# Shaping a nanobody interface against a DUF2267 protein

Target, a DUF2267 domain-containing protein from Chloroflexota (possibly a single domain of it): MSRVIHVDNPGKRRNQARRSIAEILRFLGRKSQIDEEARDMAAMLVFLLHEIKGTIDESAAAWEKRGYWMKVERFVRDWEWIPELAANIDDVIRHQAWDLLPELLADLSPHFDDIQIKTMTRKPSDWRGAYHKLMTEPPAAVPH

Starting binder, a 112-residue nanobody: EVQLVESGGGLVQAGGSLRLSCVASGIIDESKGMAWYRQPPGNERDWVATITKLFTLYADSVKGRFTVSRDNAKNTLYLQMNSLEPEDTATYYCWDYENKIWGQGTLVTVSS

Co-folded model of the target and the binder:
Amino acid sequence: MSRVIHVDNPGKRRNQARRSIAEILRFLGRKSQIDEEARDMAAMLVFLLHEIKGTIDESAAAWEKRGYWMKVERFVRDWEWIPELAANIDDVIRHQAWDLLPELLADLSPHFDDIQIKTMTRKPSDWRGAYHKLMTEPPAAVPH
Amino acid sequence: EVQLVESGGGLVQAGGSLRLSCVASGIIDESKGMAWYRQPPGNERDWVATITKLFTLYADSVKGRFTVSRDNAKNTLYLQMNSLEPEDTATYYCWDYENKIWGQGTLVTVSS
Repeated sequence: MSRVIHVDNPGKRRNQARRSIAEILRFLGRKSQIDEEARDMAAMLVFLLHEIKGTIDESAAAWEKRGYWMKVERFVRDWEWIPELAANIDDVIRHQAWDLLPELLADLSPHFDDIQIKTMTRKPSDWRGAYHKLMTEPPAAVPH
Repeated sequence: EVQLVESGGGLVQAGGSLRLSCVASGIIDESKGMAWYRQPPGNERDWVATITKLFTLYADSVKGRFTVSRDNAKNTLYLQMNSLEPEDTATYYCWDYENKIWGQGTLVTVSS
């Protein structure tokens, strides 16, 4: 039997990131305010959306290399909402415009309605510190 | 086409309570959620509360005093406002995130 090699394919990473976003949105349902933990959660959403975007680019590049033009076109279109929404959430956080966050969360939510959560698997440690990490990094470019 | 109609505003003494309603006409089952905003006289429209399938969030200024709720069977969004303060004086609007429409507003005046 061959050695287990860390195989971190973009589809798997995308599904894990989507699950994390869905669980964060559910944890937000336990809150009534945009408190310090909610700010960490919002920052973690930005990182997870960027991770999803990266996996989409990886998958598209692999399929373009194989000549799967129509598959790439349909796939990229399905995810084209991510860059602008991630940038808007990032902007809200960096400018501490927290009153604008609920609208962006409402825009985000429906993209994850397909995910069923029977048992929560993410924990506060998964987003703790994300706000600080985001504020120490330059903002990501907004694609147009 | 969806339309939103707010009601329940009026004049109330400080410390009093009001319950606002926002009745939606048309189909809103696929909404991203709904919100209450308010516009104090001569000021910008401010976010008050948001309710979605997943979360309910409030502005810090109304924490513990206001409660947003939905009755999907009646296509109605509610805002229960307790312990009203003069600073709560505003025209209150409901907002539907899916259709991106406002109601016409209902005026709340809190006298000291």

The site combined two helical stretches of the target, around Leu25–Gly29 and Asp99–Ser109, with a loop running from Lys31 to Ile34. It offered hydrophobic side chains alongside acidic ones, and the starting nanobody met it with all three complementarity-determining regions (CDRs) and part of its framework. Residues are numbered sequentially along each chain, without an antibody numbering scheme. All structures and binding effects here were computed, and only experiments could confirm them.

## 1. Lys32Asn/Phe55Val

The Lys32Asn/Phe55Val design scored far below the starting nanobody. In the starting complex, binder Lys32 in CDR1 formed a salt bridge with target Asp107 and lay against Pro110, while binder Phe55 in CDR2 rested on target Leu105. The substitutions removed a positive charge and an aromatic ring, and no reliable binding arrangement emerged. Either loss could have been responsible.

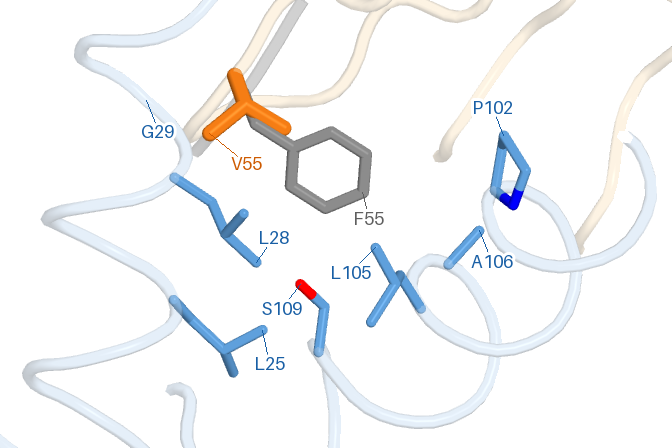
Phe55Val overlaid on the earlier pose near target Leu28, Leu105 and Ala106, with the old side chain gray, the new one orange and target residues blue. These views use one predicted model apiece and draw its polar contacts as dashes; only those that persist from model to model count as bonds in the text.

## 2. Thr52Ser

Thr52Ser left predicted affinity about the same. Binder Thr52 in CDR2 had touched target Ala106, whereas serine, one methyl group smaller, made no consistent contact. Binder Trp47, Leu54 and Tyr97 also lost contacts with target Pro102, Leu25 and Ala106, respectively. These contacts apparently contributed little, and threonine was retained.

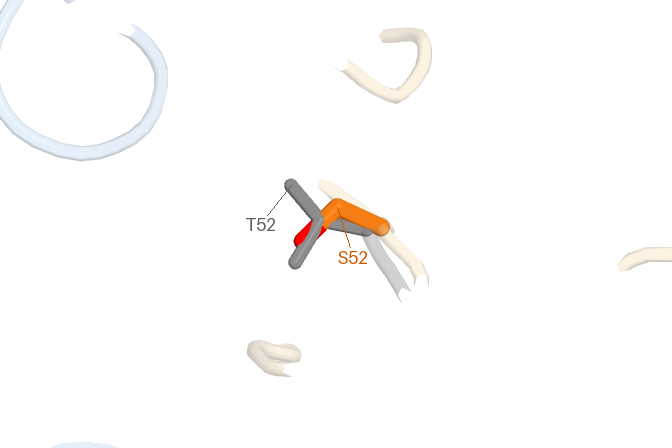
Thr52Ser, with the old binder overlaid on the new pose and no target residue near enough to draw.

## 3. Phe55Ser

With Phe55Ser alone, computed binding went down sharply. A small polar side chain replaced the ring that had covered target Leu105, and the nanobody could no longer be placed with confidence. This single substitution suggested that burying hydrophobic surface at binder position 55 was important.

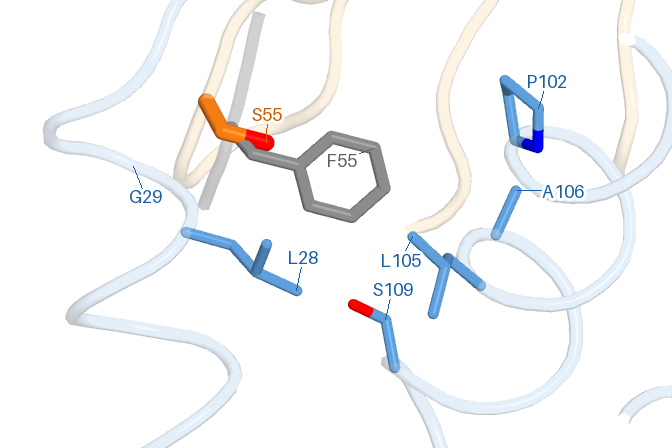
Phe55Ser overlaid on the earlier pose, near target Leu28, Leu105 and Ala106.

## 4. Leu57Gln/Tyr58Glu

Predicted affinity was much lower for Leu57Gln/Tyr58Glu. In CDR2, binder Leu57 had lain against Ser32 and Gln33 of the target loop, and binder Tyr58 had made a backbone-to-backbone hydrogen bond with target Ser32. The variant had no dependable pose. Glutamate can form the same backbone bond, so the cause probably lay in the more polar side chains, though their separate effects were unknown.

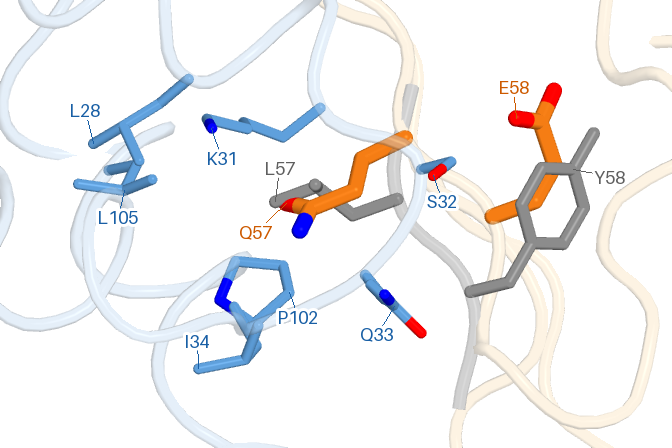
Leu57Gln/Tyr58Glu beside target Lys31, Ser32, Gln33 and Ile34.

## 5. Leu54Met

Leu54Met scored above the starting nanobody and became the best design so far. Methionine kept the contact that leucine had made from CDR2 with target Leu25, and binder Tyr58 gained a backbone hydrogen bond to target Gln33. The flexible, unbranched side chain may have let CDR2 settle more comfortably while remaining hydrophobic.

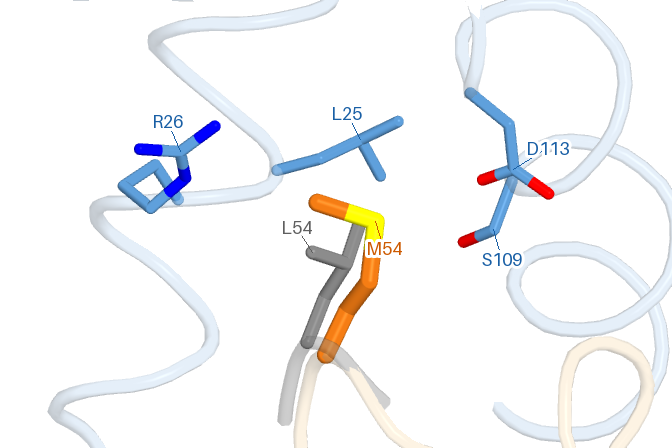
Leu54Met near target Leu25, Arg26 and Ser109.

## 6. Ser31Asp/Leu57Pro

Adding Ser31Asp/Leu57Pro to the Met54 design sent computed binding far down. Binder Ser31 in CDR1 had only grazed target Pro110 and Asp113, while binder Leu57 had rested on the target loop. No credible complex was found. Proline restricts the backbone and lacks an amide hydrogen, so it may have distorted the segment pairing with target Ser32, but the aspartate's part could not be separated.

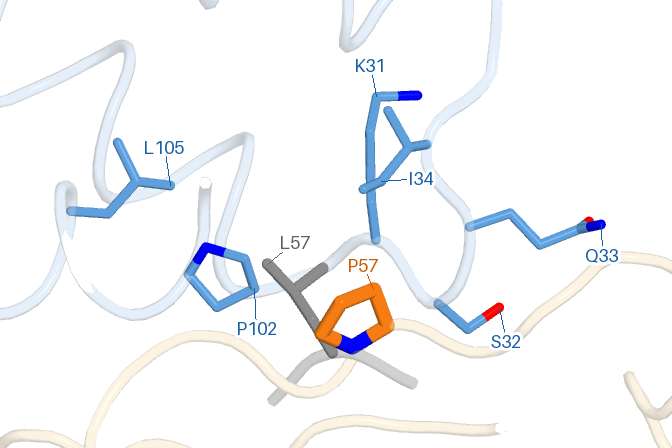
Leu57Pro beside target Ser32, Gln33 and Ile34.

## 7. Phe55Ile

Phe55Ile scored far below the best design so far. Without the ring against target Leu105, the binding arrangement again became uncertain. Isoleucine is strongly hydrophobic, so hydrophobicity alone was apparently insufficient. Together with the serine and valine designs, this pointed to a need for phenylalanine's reach and flat shape.

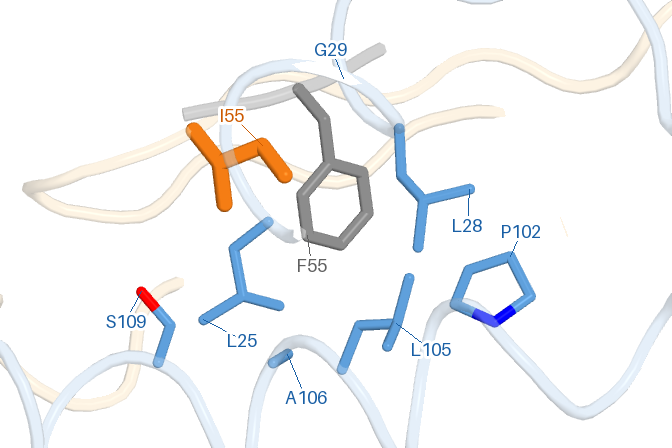
Phe55Ile near target Leu25, Leu28, Leu105 and Ala106.

## 8. Leu57Gln/Tyr97Phe

For Leu57Gln/Tyr97Phe, predicted affinity was far lower. Binder Leu57 had contacted target Ser32 and Gln33, and binder Tyr97 in CDR3 had leaned on target Glu103 and Ala106. The variant could not be positioned reliably. Both designs containing Gln57 fared poorly, which cast suspicion on a polar amide there, although loss of the tyrosine hydroxyl might also have mattered.

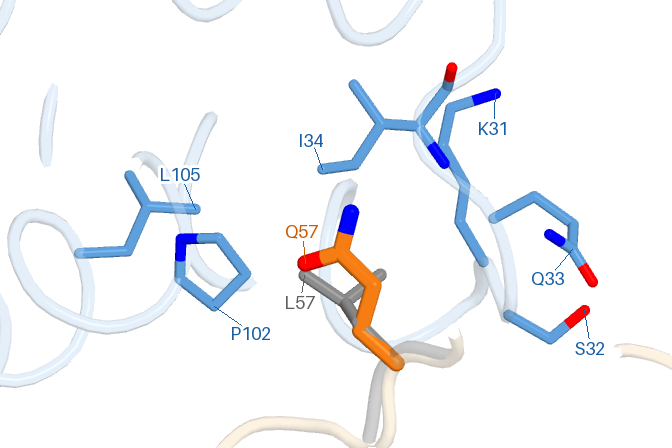
Leu57Gln overlaid on the earlier pose, near target Ser32, Gln33 and Ile34.

## 9. Thr50Asn/Ala59His

Computed binding dropped steeply with Thr50Asn/Ala59His, both in CDR2. Binder Thr50 had sat against target Pro102, which asparagine scarcely reached. Binder Ala59 had brushed target Gln33, and histidine found no stable partner.

Binder Tyr58 also lost its packing against target Ser32 and its hydrogen bond to Gln33. New contacts, from binder Phe55 to target Leu28 and Gly29 and from binder Leu57 to target Pro102, evidently did not compensate.

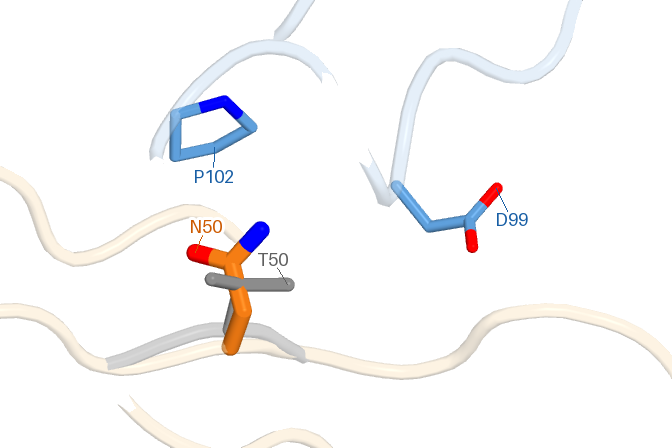
Thr50Asn near target Asp99 and Pro102, with the old binder overlaid on the new pose.

## 10. Leu57Ser/Tyr58His

The Leu57Ser/Tyr58His design scored well below the Met54 design, a large loss. Binder Leu57 and Tyr58 had held target Ser32 and Gln33 through packing and backbone hydrogen bonds. With smaller, more polar residues, no convincing pose remained. The backbone pairing may have needed support from bulky side chains.

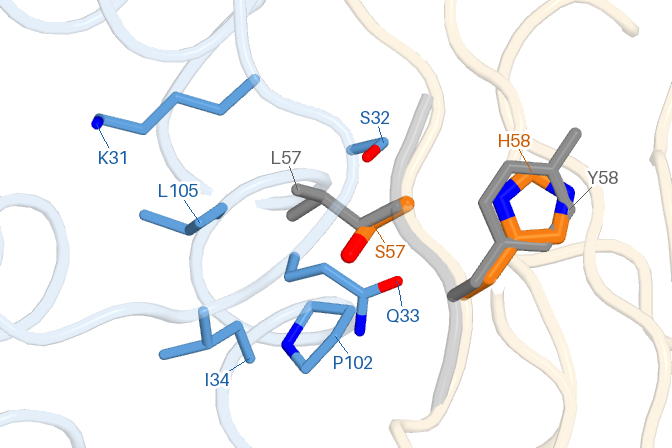
Leu57Ser/Tyr58His overlaid on the earlier pose, beside target Lys31, Ser32, Gln33 and Ile34.

## 11. Ser31Asp/Leu57Phe

Ser31Asp/Leu57Phe raised predicted affinity and became the best design so far. Whereas binder Leu57 had contacted target Ser32 and Gln33, phenylalanine also reached Leu28, Lys31, Ile34, Pro102 and Leu105, bridging the loop and both helical stretches. Binder residue 31 remained peripheral, now just skimming target Ala106.

Framework Tyr37 of the binder gained packing and a hydrogen bond with target Asp99, and binder Thr52 reached target Pro102. Binder Trp47, Met54 and Tyr97 lost their contacts with target Pro102, Leu25 and Ala106, respectively. The ring filling a largely hydrophobic pocket was the likelier source of the gain, but neither substitution was tested alone.

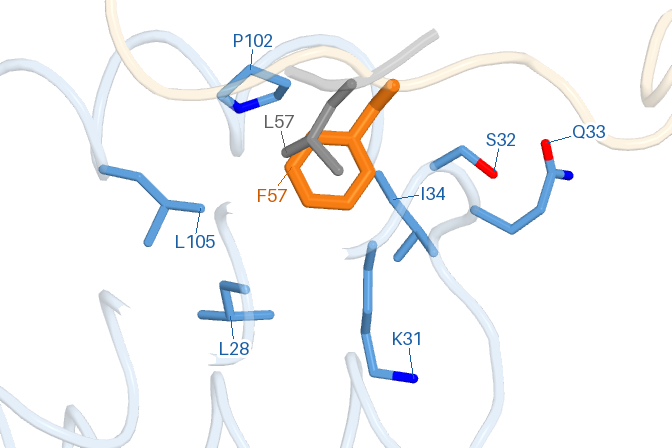
Leu57Phe among target Leu28, Ile34, Pro102 and Leu105.

## 12. Thr52Phe/Phe57Thr

Thr52Phe/Phe57Thr scored far below the new best design. Binder Thr52 had fitted against target Pro102 and Ala106, and binder Phe57 had occupied the pocket beside the loop. Exchanging them left no trustworthy pose. Threonine probably underfilled the pocket, and a ring at position 52 may have crowded the target helix.

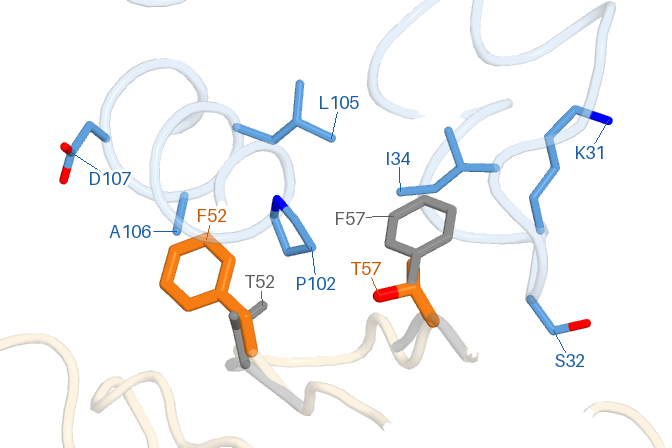
Thr52Phe/Phe57Thr overlaid on the earlier pose, near target Ile34, Pro102, Leu105 and Ala106.

## 13. Tyr97Trp/Glu98Ser

Computed binding went up with Tyr97Trp/Glu98Ser in CDR3, and both substitutions were carried forward. Binder Tyr97 had hydrogen-bonded to the backbone of target Asp99 and lain against Glu103. Tryptophan gave up that bond but covered target Leu100 as well as Glu103, and binder Gly33 gained a backbone hydrogen bond to target Glu103.

Neither glutamate nor serine at binder position 98 made a lasting contact. The larger ring may have improved packing, and removing a negative charge may have eased the approach to an acidic surface.

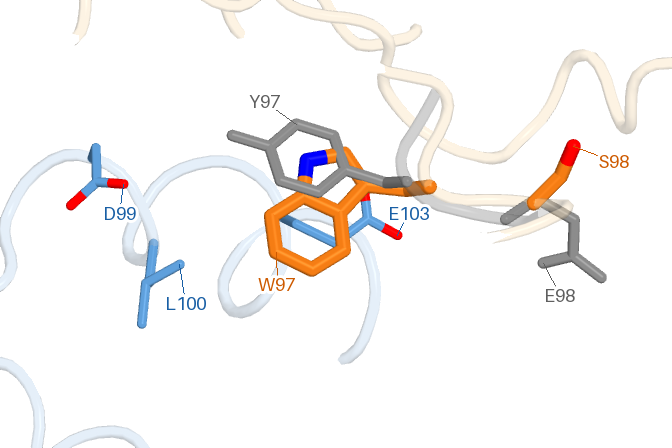
Tyr97Trp/Glu98Ser near target Asp99, Leu100 and Glu103.

## 14. Phe57Leu/Tyr58Ala

Predicted affinity was much lower after Phe57Leu/Tyr58Ala. Leucine at binder position 57 still touched target Lys31, Ser32, Ile34 and Pro102, but missed Leu28, Gln33 and Leu105. Binder Ala58 kept the backbone bond to target Ser32 and added one to Ile34, yet lost tyrosine's packing on Ser32.

Binder Gly33, Thr52 and Lys63 lost their links to target Glu103, Ala106 and Gln33, respectively, while binder Trp47 and Met54 picked up target Trp98 and Ser109. Backbone pairing apparently could not make up for removing both rings.

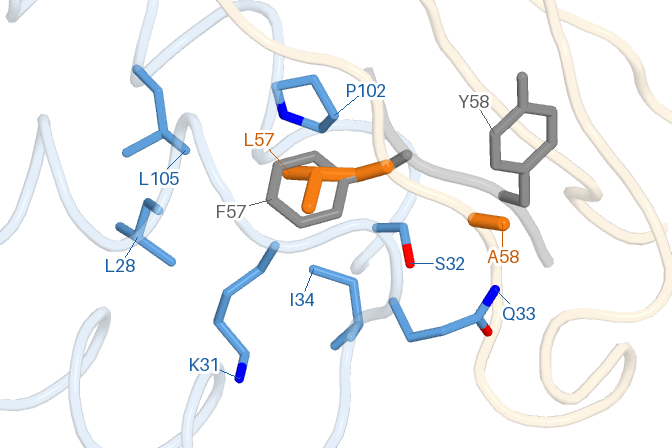
Phe57Leu/Tyr58Ala near target Leu28, Ser32, Ile34 and Leu105.

## 15. Thr56Ser/Phe57Tyr

Thr56Ser/Phe57Tyr scored far below the best design so far and yielded no well-defined complex. Binder Thr56 in CDR2 had made only glancing contact with target Lys31 and Ser32, whereas binder Phe57 had been extensively engaged. Tyrosine's hydroxyl may have lacked room or a hydrogen-bond partner in the pocket, though an effect of Ser56 on the binder's shape was also possible.

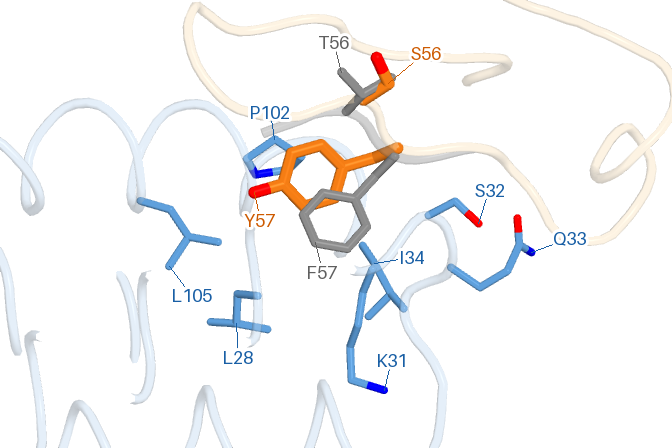
Thr56Ser/Phe57Tyr overlaid on the earlier pose, near target Leu28, Ile34, Pro102 and Leu105.

## 16. Lys32His

Lys32His caused a large fall in computed binding. Binder Lys32 had formed salt bridges with target Glu103 and Asp107. Histidine, shorter and mostly uncharged at neutral pH, held no steady contact, and the nanobody adopted a different pose. As with the earlier Asn32 design, the result was consistent with a need for a long, positively charged side chain.

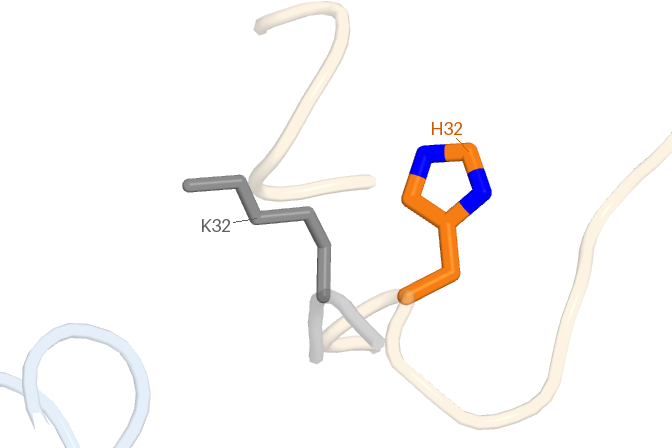
Lys32His, with the old binder overlaid on the new pose and no target residue within drawing range.

## The final design and what the target favors

The best design overall was design 13, which carried Ser31Asp/Leu54Met/Leu57Phe/Tyr97Trp/Glu98Ser. Its predicted affinity was far higher than the starting nanobody's, and its interface was modelled with confidence.

Final sequence: EVQLVESGGGLVQAGGSLRLSCVASGIIDEDKGMAWYRQPPGNERDWVATITKMFTFYADSVKGRFTVSRDNAKNTLYLQMNSLEPEDTATYYCWDWSNKIWGQGTLVTVSS

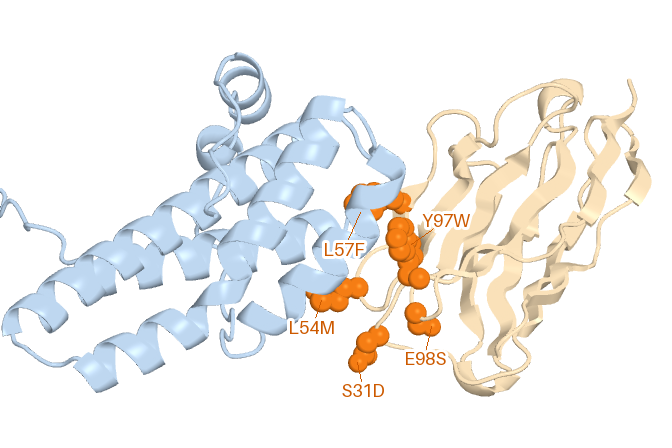
The final complex, with the target pale blue, the binder pale orange and side chains that differ from the start as orange spheres.

The predictions favored a hydrophobic core built on two binder phenylalanines. Phe55 covered target Leu25, Leu28, Gly29, Leu105 and Ala106, while Phe57 filled the pocket between the target's loop and helices. Beside them, compact threonines at binder positions 50 and 52 suited target Pro102, and binder Trp97 covered target Leu100 and Glu103. Methionine was favored at binder position 54, although its contact with target Leu25 did not persist.

Around this core, the models favored binder Lys32 paired with target Glu103 and Asp107, and backbone hydrogen bonds from binder Gly33 to target Glu103 and from binder Tyr58 to target Ser32. The binder's framework also took part, with Tyr37 and Trp47 meeting target Asp99, and Asp60 and Lys63 meeting target Gln33.

On the single-substitution evidence, the predictions argued against removing the ring at binder position 55 or the charge at 32. Paired substitutions, whose effects were less separable, also disfavored smaller or more polar residues at 57, loss of tyrosine at 58, asparagine at 50 with histidine at 59, and a bulky ring at 52.